Side-chain changes in a minibinder against a Borreliella protein

The target was the complement regulator-acquiring protein of Borreliella garinii.

Target sequence: EKLKDIKNKINKILAMQQQWIKNIDKIIITYNSNKDLQNNIEEFEAYLRTTYDNILAPDSSEIYDLMIEIGKDLQENL

Starting binder sequence: MSYKEKEKKFKKIKMFKALAGAFEFLNDILDKVLDILDSKDFTKEDLKEVKELLDLYIKFMKALPDVDSPEEMLKKINEYAKEFEKIVN

This is the structural model for those sequences.
């Protein structure tokens, strides 16, 4: 039962990281297909600022909090 | 667009690629932890391995903000991948 809760927390972290990877891939694809971004540094930087906020929508502090809970759960289970 | 601005933009794209690689490696660590936790014969040695893998995860995750270049990121991934192999082998 506690082992299931640990697995659920790990899967939550995996999902957050998978979403971060997908968002990074979209940045690269968008840059490679958009001549305006390639040719205008100010436009590229504006795009990154907007997209950066969306990439960090899951806060890395949530991952650290989940890892602390996992450590406690492992210690209590065993 | 100046040569310097082109280099700066190119380096940012390489850094994003390296960052995605870093998150893929972090996923590999957690996938291994899940595999161990799913085993039917979960042992005390398996618990020690899980704790070592989670410690490696935290250490790598905490190092990411201090990495200044895509080359440095890839080197760090390789170094931690060697530690990962020592833990699981």
């Amino acid at each position: 039962e506690k082992l299931k809760d640990i697995k659920n927390k790990i899967n939550k972290i995996l999902a957050m990281q998978q979403q971060w990877i997908k968002n990074i891939d979209k940045i690269i694809i968008t840059y490679n297909s958009n001549k305006d971004l390639q040719n205008n540094i100010e436009e590229f930087e504006a795009y990154l600022r907007t997209t950066y906020d969306n990439i960090l929508a899951p806060d890395s502090s949530e991952i650290y909090d989940l890892m602390i809970e996992i450590g406690k759960d492992l210690q209590e289970n065993l | 667009m100046s040569y310097k601005e082109k280099e700066k933009k190119f380096k940012k794209i390489k850094m994003f690629k390296a960052l995605a690689g870093a998150f893929e490696f972090l996923n590999d660590i957690l996938d291994k932890v899940l595999d161990i936790l799913d085993s039917k014969d979960f042992t005390k040695e398996d618990l020690k391995e899980v704790k070592e893998l989670l410690d490696l995860y935290i250490k790598f995750m905490k190092a990411l903000p201090d990495v200044d270049s895509p080359e440095e990121m890839l080197k760090k991934i390789n170094e931690y991948a060697k530690e990962f192999e020592k833990i699981v082998n």

All structures and effects described here were predicted by computation, and none was measured in an experiment.

The first candidate made the changes E24K+L26K+L30V+L34F in the first helix of the starting binder, which served as the initial reference. Binder E24 had rested on target I21, L26 had grazed target Q17, L30 had packed against target I10, I13 and L14, and L34 against target K7 and I10. The modelled interaction became far weaker, with no reliable placement of the binder. Shortening one packed leucine and enlarging another may have spoiled the fit, although no change was isolated.

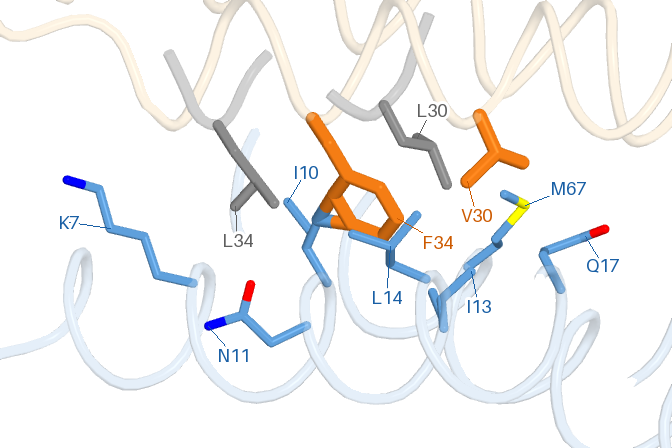
Binder changes L34F and L30V near target K7, I10, I13 and L14, with old side chains gray, new ones orange and target residues blue. The close-ups each come from a single predicted structure, whose polar contacts are dashed; only those that persist from model to model count as bonds in the text.

The next candidate was E5R+I13H+L19D+N27R. In the reference, E5 touched target I41, I13 met target Y31 and F44, L19 met target I24, and N27 lay against target L14 while hydrogen bonding to target Q17. The set was predicted to impair binding severely, and no dependable complex emerged. Polar groups at hydrophobic contacts and a bulky arginine in place of a small amide could both have contributed.

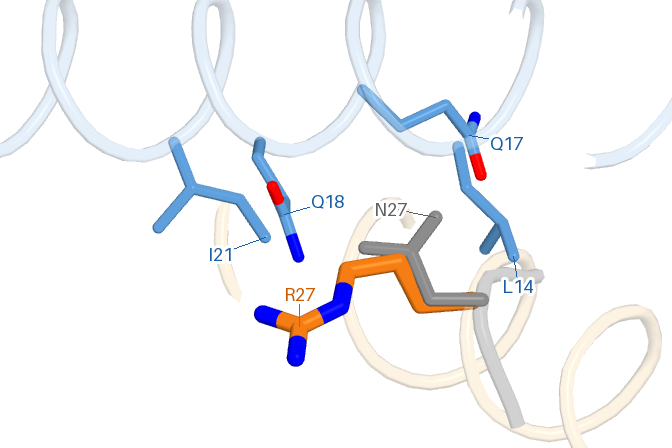
Binder change N27R beside target L14, Q17, Q18 and I21.

P65E replaced a proline in the binder's second helix that had no consistent contact with the target. The modelled interaction grew stronger, and this candidate became the reference. E65 formed a hydrogen bond to target Y64, while the backbone of binder M61 lost its own. The carboxylate was plausibly the better partner for the tyrosine hydroxyl.

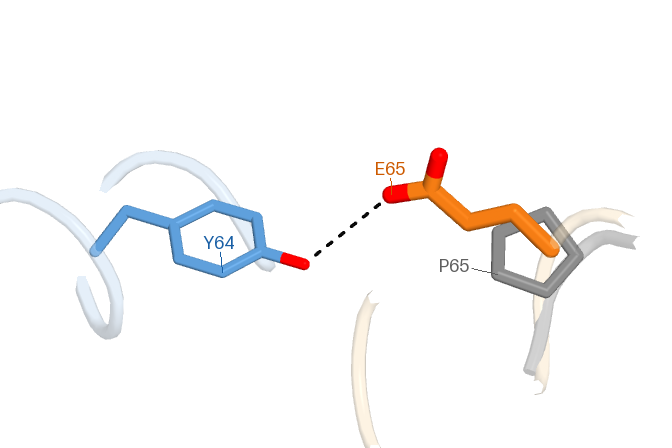
Binder change P65E beside target Y64.

E65L then exchanged that partner of target Y64 for a nonpolar side chain. Predicted binding was greatly impaired, and the binder's position became uncertain. A leucine side chain cannot hydrogen bond, but that is probably only part of the explanation, since the starting binder had docked with proline here.

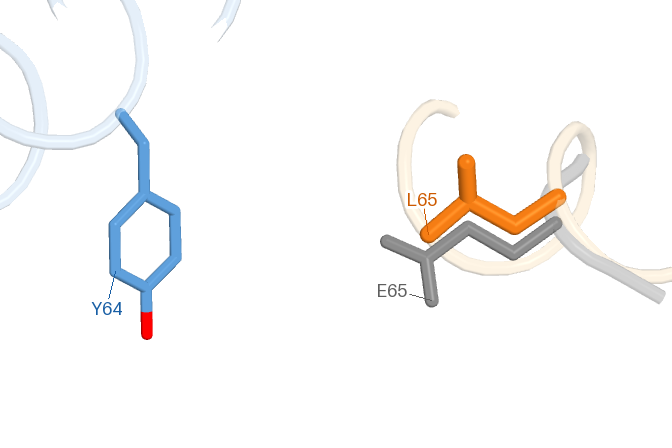
Binder change E65L with target Y64.

In E24V+Y57I, the old glutamate only brushed target I21, whereas Y57, in the binder's second helix, hydrogen bonded to target Q17 and packed against target I63 and M67. The modelled interaction weakened sharply, leaving no trustworthy structure. Y57I was the likelier cause, because isoleucine offers neither a ring nor a polar group.

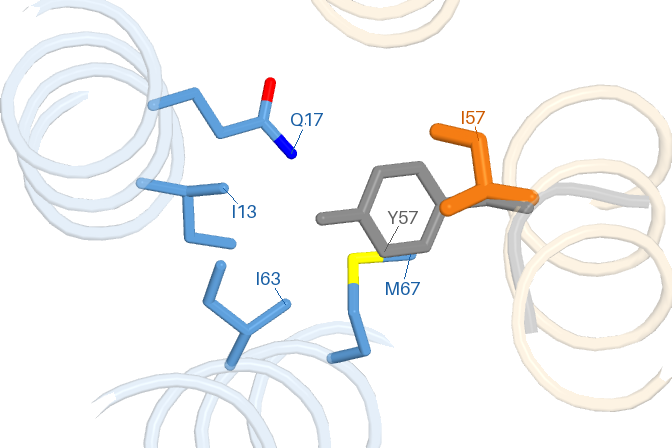
Binder change Y57I among target I13, Q17, I63 and M67.

M1D+L34I+Y57A+E65R altered the binder's terminal methionine, which touched target N39, the leucine on target K7 and I10, and two residues that hydrogen bonded to target Q17 and Y64. A large impairment of binding was predicted, and the binder found no convincing position. Replacing both polar partners together may have been enough to account for it.

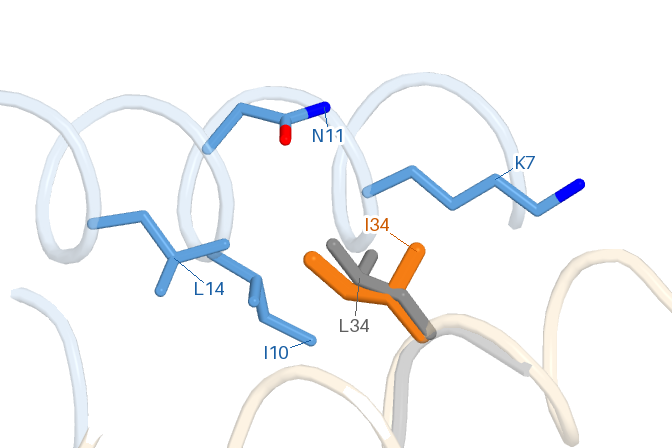
Binder change L34I, overlaid on the reference pose, near target K7, I10, N11 and L14.

E24D+N27A+K62R+E65P changed the light contact with target I21, the asparagine bonded to target Q17, and the lysine and glutamate that both met target Y64. The modelled interaction was much weaker, and its geometry could not be trusted. Neither alanine nor proline can supply a side-chain hydrogen bond, which suggested a cause without separating the changes.

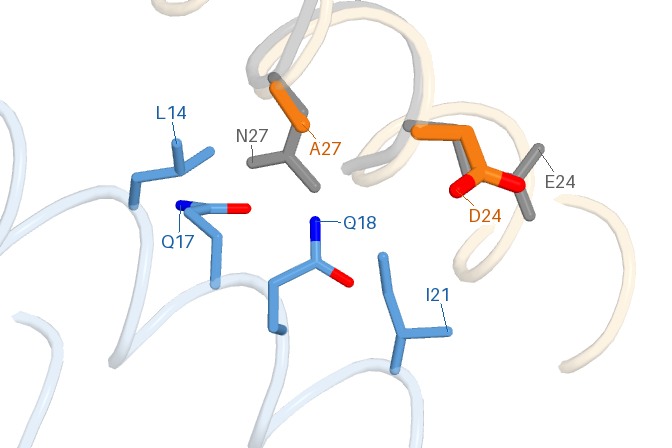
Binder changes N27A and E24D near target L14, Q17, Q18 and I21.

E24Y+L47E paired another replacement beside target I21 with one at a second-helix leucine that lay on target L74 and L78. Predicted binding was essentially unchanged, so the reference was kept. Y24 packed more fully against target I21, while E47 retained only target L78. Elsewhere, binder K12 gained a salt bridge to target E45, and packing shifted around target L3 and I10. Gains and losses may have cancelled.

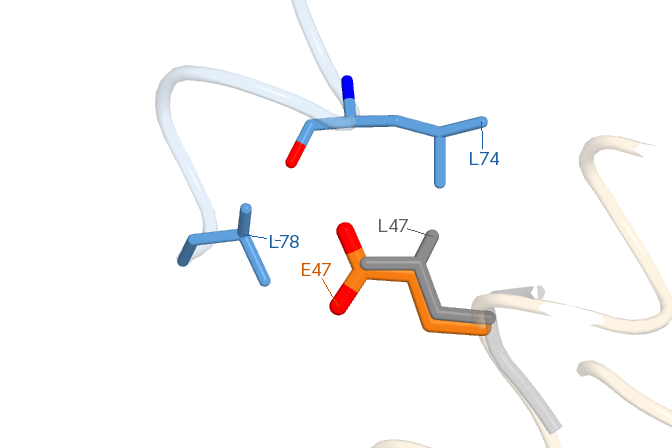
Binder change L47E beside target L74 and L78.

I13N altered only the isoleucine that sat against target Y31 and F44. It made the modelled interaction far weaker, with no well-defined complex. Those aromatic rings probably need a hydrophobic partner, since an amide buried against them would give up water without receiving good hydrogen bonds in return.

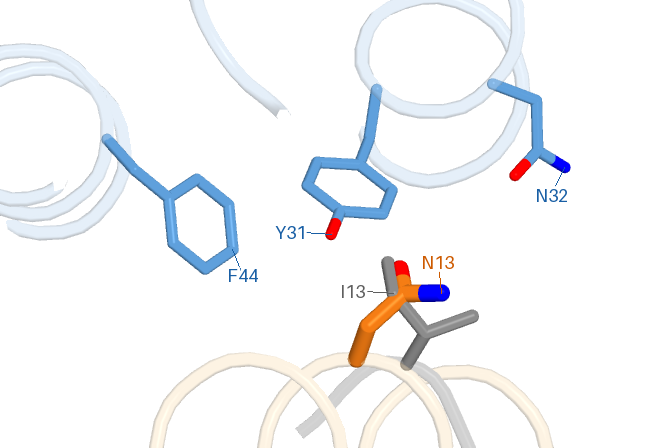
Binder change I13N near target Y31, N32 and F44.

One helical turn away, K9M replaced a lysine that touched target Q38 and I41 and hydrogen bonded to the backbone of that glutamine. The change was predicted to improve binding and joined P65E in the reference. M9 gave up the hydrogen bond but packed against target Y31, Q38, I41 and F44. A flexible, uncharged chain apparently suited this largely hydrophobic patch.

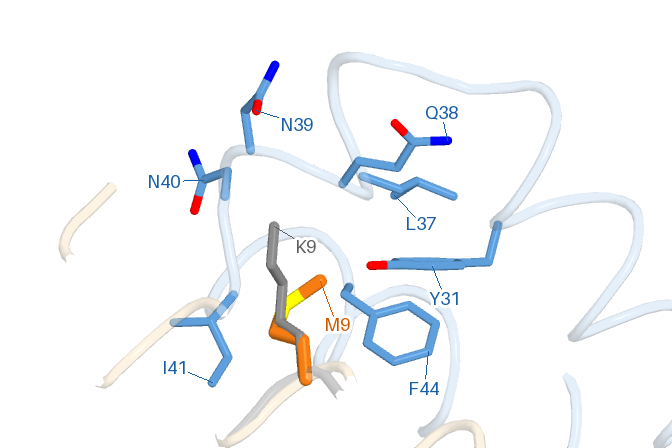
Binder change K9M among target Y31, Q38, I41 and F44.

F23Y+E24D added a hydroxyl to the ring lying on target W20, I21 and I24, and shortened the acid that skimmed target I21. The modelled interaction stayed about as strong, and neither change was kept. Both new residues reproduced the old contacts, suggesting that the hydroxyl was accommodated but had little to do.

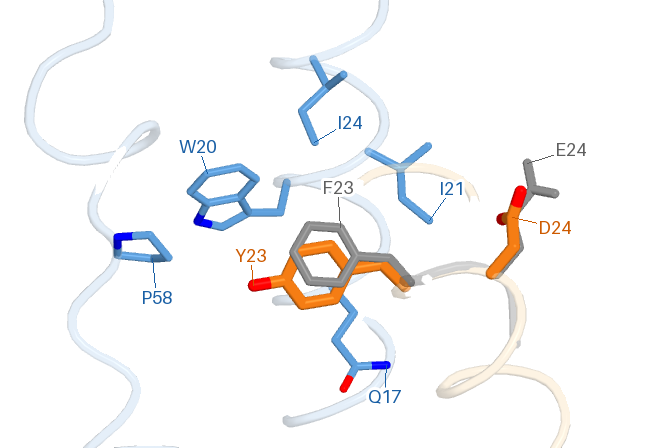
Binder changes F23Y and E24D near target W20, I21 and I24.

M9L+L37G+L54F+I58L changed the newly installed methionine, a leucine on target L3 and K7, and two second-helix residues on target M67. Together they were predicted to impair binding greatly. L9 held target I41 and F44 but lost Y31 and Q38, and G37 made only a backbone hydrogen bond to target K7. Both F54 and L58 still met target M67, and F54 also reached target I70 and L74. Packing lost at binder positions 9 and 37 may have outweighed that gain.

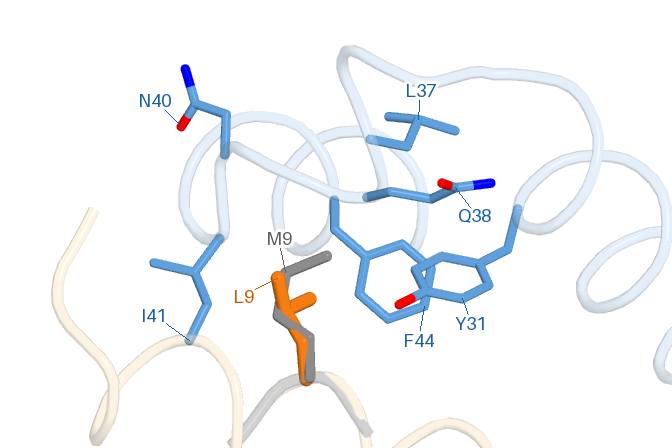
Binder change M9L with target Y31, Q38, I41 and F44.

M1W+E65T replaced the terminal residue, then resting on target N39 and N40, and the glutamate bonded to target Y64. The result was a much weaker modelled interaction. Neither new side chain held a lasting contact with the target. Threonine was probably too short to reach the tyrosine, although the tryptophan's share of the effect remained unknown.

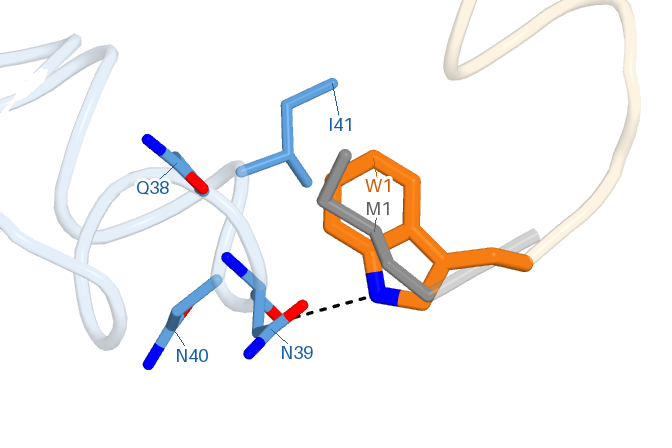
Binder change M1W near target Q38, N39, N40 and I41.

In K6R+F23M, the old lysine scarcely reached target N39, while the phenylalanine covered target W20, I21 and I24. Predicted binding held level, and the reference stood. R6 remained peripheral, M23 kept target W20 and I21 but lost I24, and binder M61 picked up target I63. Binder position 23 seemed to accept a large hydrophobic side chain with or without a ring.

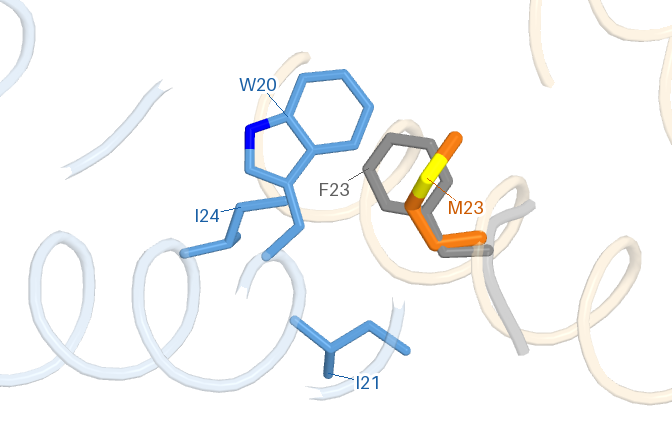
Binder change F23M against target W20, I21 and I24.

A20K+L47K put lysines in place of an alanine on target I24 and the leucine on target L74 and L78. The modelled interaction strengthened, and both changes entered the reference. K20 lay along target I21 and I24 and formed a salt bridge with target D25. K47 kept target L78 and hydrogen bonded to the backbone of target L74, while binder F16 gained target Y52. Lysine can pack with its hydrocarbon stem and pair with its charged tip, which may have helped at either site.

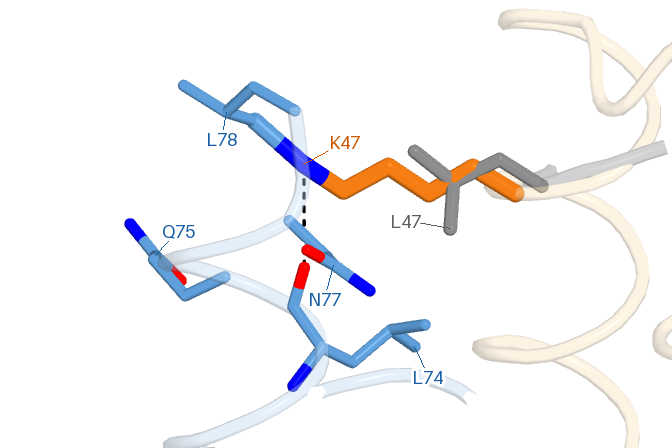
Binder change L47K near target L74, Q75, N77 and L78.

L19K replaced a first-helix leucine that rested on target I24. It was predicted neither to improve nor to impair binding appreciably, and was not retained. K19 made only glancing contact with that isoleucine, perhaps at little cost because binder K20 and F23 also covered it.

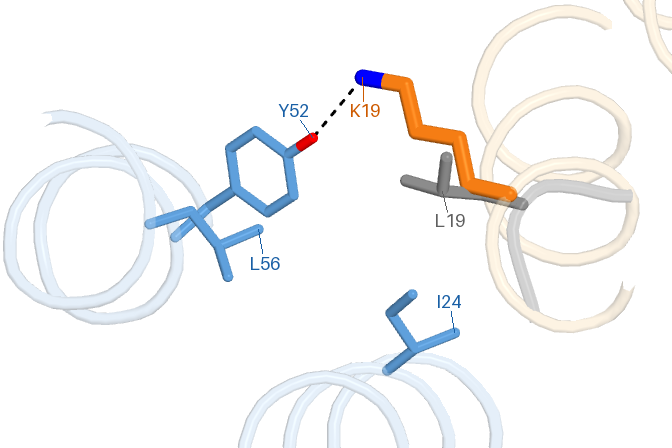
Binder change L19K near target I24, Y52 and L56.

M1Q+E5D+Y57H+I58T changed two residues then touching target I41, the tyrosine on target Q17, I63 and M67, and the isoleucine on target M67. Binding was predicted to improve, and the whole set passed into the reference. Q1 made no stable contact, and D5 stayed on target I41. H57 preserved the hydrogen bond to target Q17 and the contact with target M67, T58 met target Y64, and binder M61 gained target S60. Histidine's polar ring may explain why it was tolerated, unlike isoleucine or alanine in earlier sets, but the gain could not be assigned to one change.

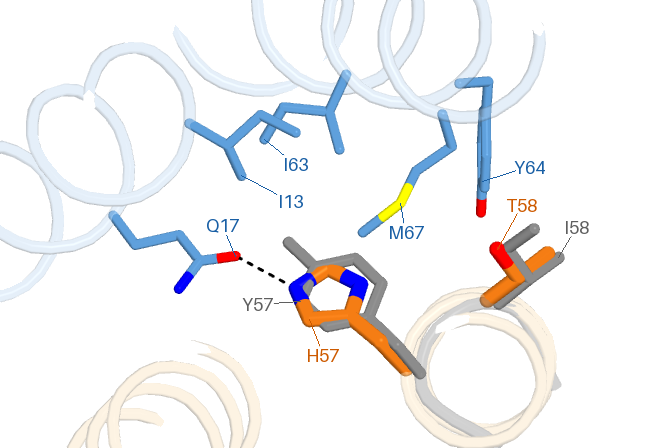
Binder changes Y57H and I58T among target Q17, I63, Y64 and M67.

L26K, now tried alone, replaced a leucine lying against target Q17. The strength of the modelled interaction hardly moved, and the reference remained. K26 kept the contact and added a hydrogen bond to the same glutamine, which may have gained little because binder N27 and H57 already served it. This also hinted that L26K had not been the main problem in the first candidate.

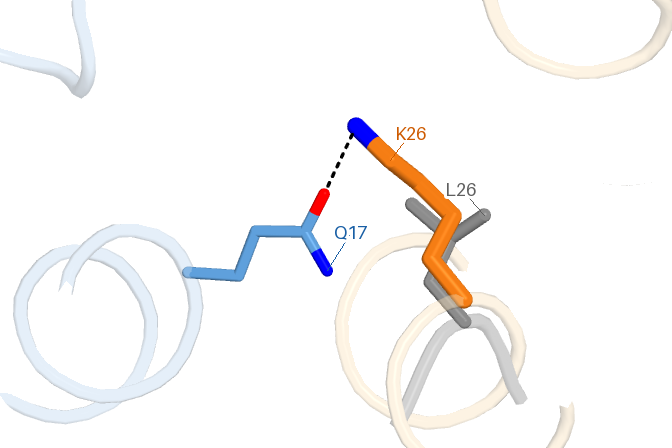
Binder change L26K beside target Q17.

K12A+I13L+K20R+K62F altered the lysines bridging to target E45 and D25, the isoleucine on target Y31 and F44, and the lysine on target Y64. Predicted binding was about the same, and the set was not adopted. A12 touched target F44 but lost its salt bridge, L13 kept only target Y31, R20 preserved the bridge to target D25, and F62 stayed on target Y64. Conserving the chemistry at binder positions 13 and 20 may have limited the effect.

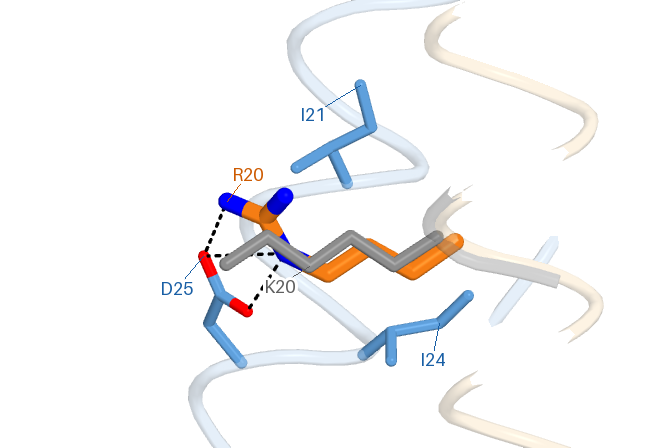
Binder change K20R with target I21, I24 and D25.

The best design overall therefore carried M1Q+E5D+K9M+A20K+L47K+Y57H+I58T+P65E. Its modelled interaction was far stronger than that of the starting binder, and its interface was predicted with confidence.

Final binder sequence: QSYKDKEKMFKKIKMFKALKGAFEFLNDILDKVLDILDSKDFTKEDKKEVKELLDLHTKFMKALEDVDSPEEMLKKINEYAKEFEKIVN

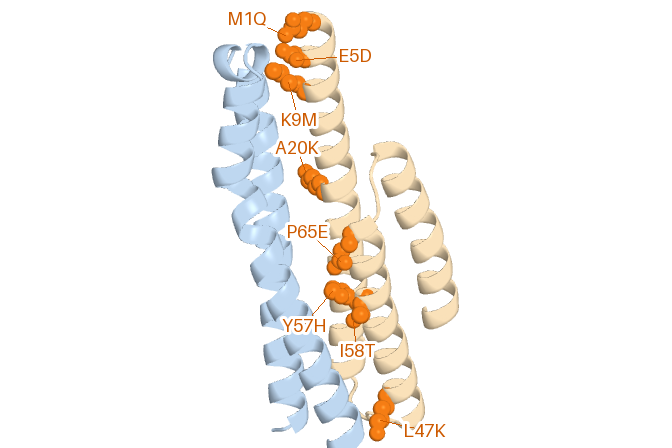
The whole final complex, with the target pale blue, the binder pale orange and side chains that differ from the start as orange spheres.

For this target, the predictions favored a long hydrophobic face on two binder helices, supported by a few well-placed polar groups. The clearest evidence came from single changes: methionine at binder position 9 and a hydrophobic residue at 13 suited target Y31 and F44, and glutamate at 65 suited target Y64. Binder F16, F23, L30, L34, L37, L54 and M61 supplied much of the remaining packing, although none was changed alone.

Combined changes suggested, less directly, keeping hydrogen-bond partners for target Q17, with asparagine at binder position 27 and histidine or tyrosine at 57. They also pointed to lysine or arginine at binder position 20, within reach of target D25. Binder positions 19, 24, 26 and 47 allowed some variety, and 23 accepted tyrosine or methionine.

The predictions disfavored a small polar side chain at binder position 13 and every tested replacement of E65. They also disfavored combinations that removed a hydrogen bond to target Q17 or reshaped the binder's leucines at 30, 34 and 37.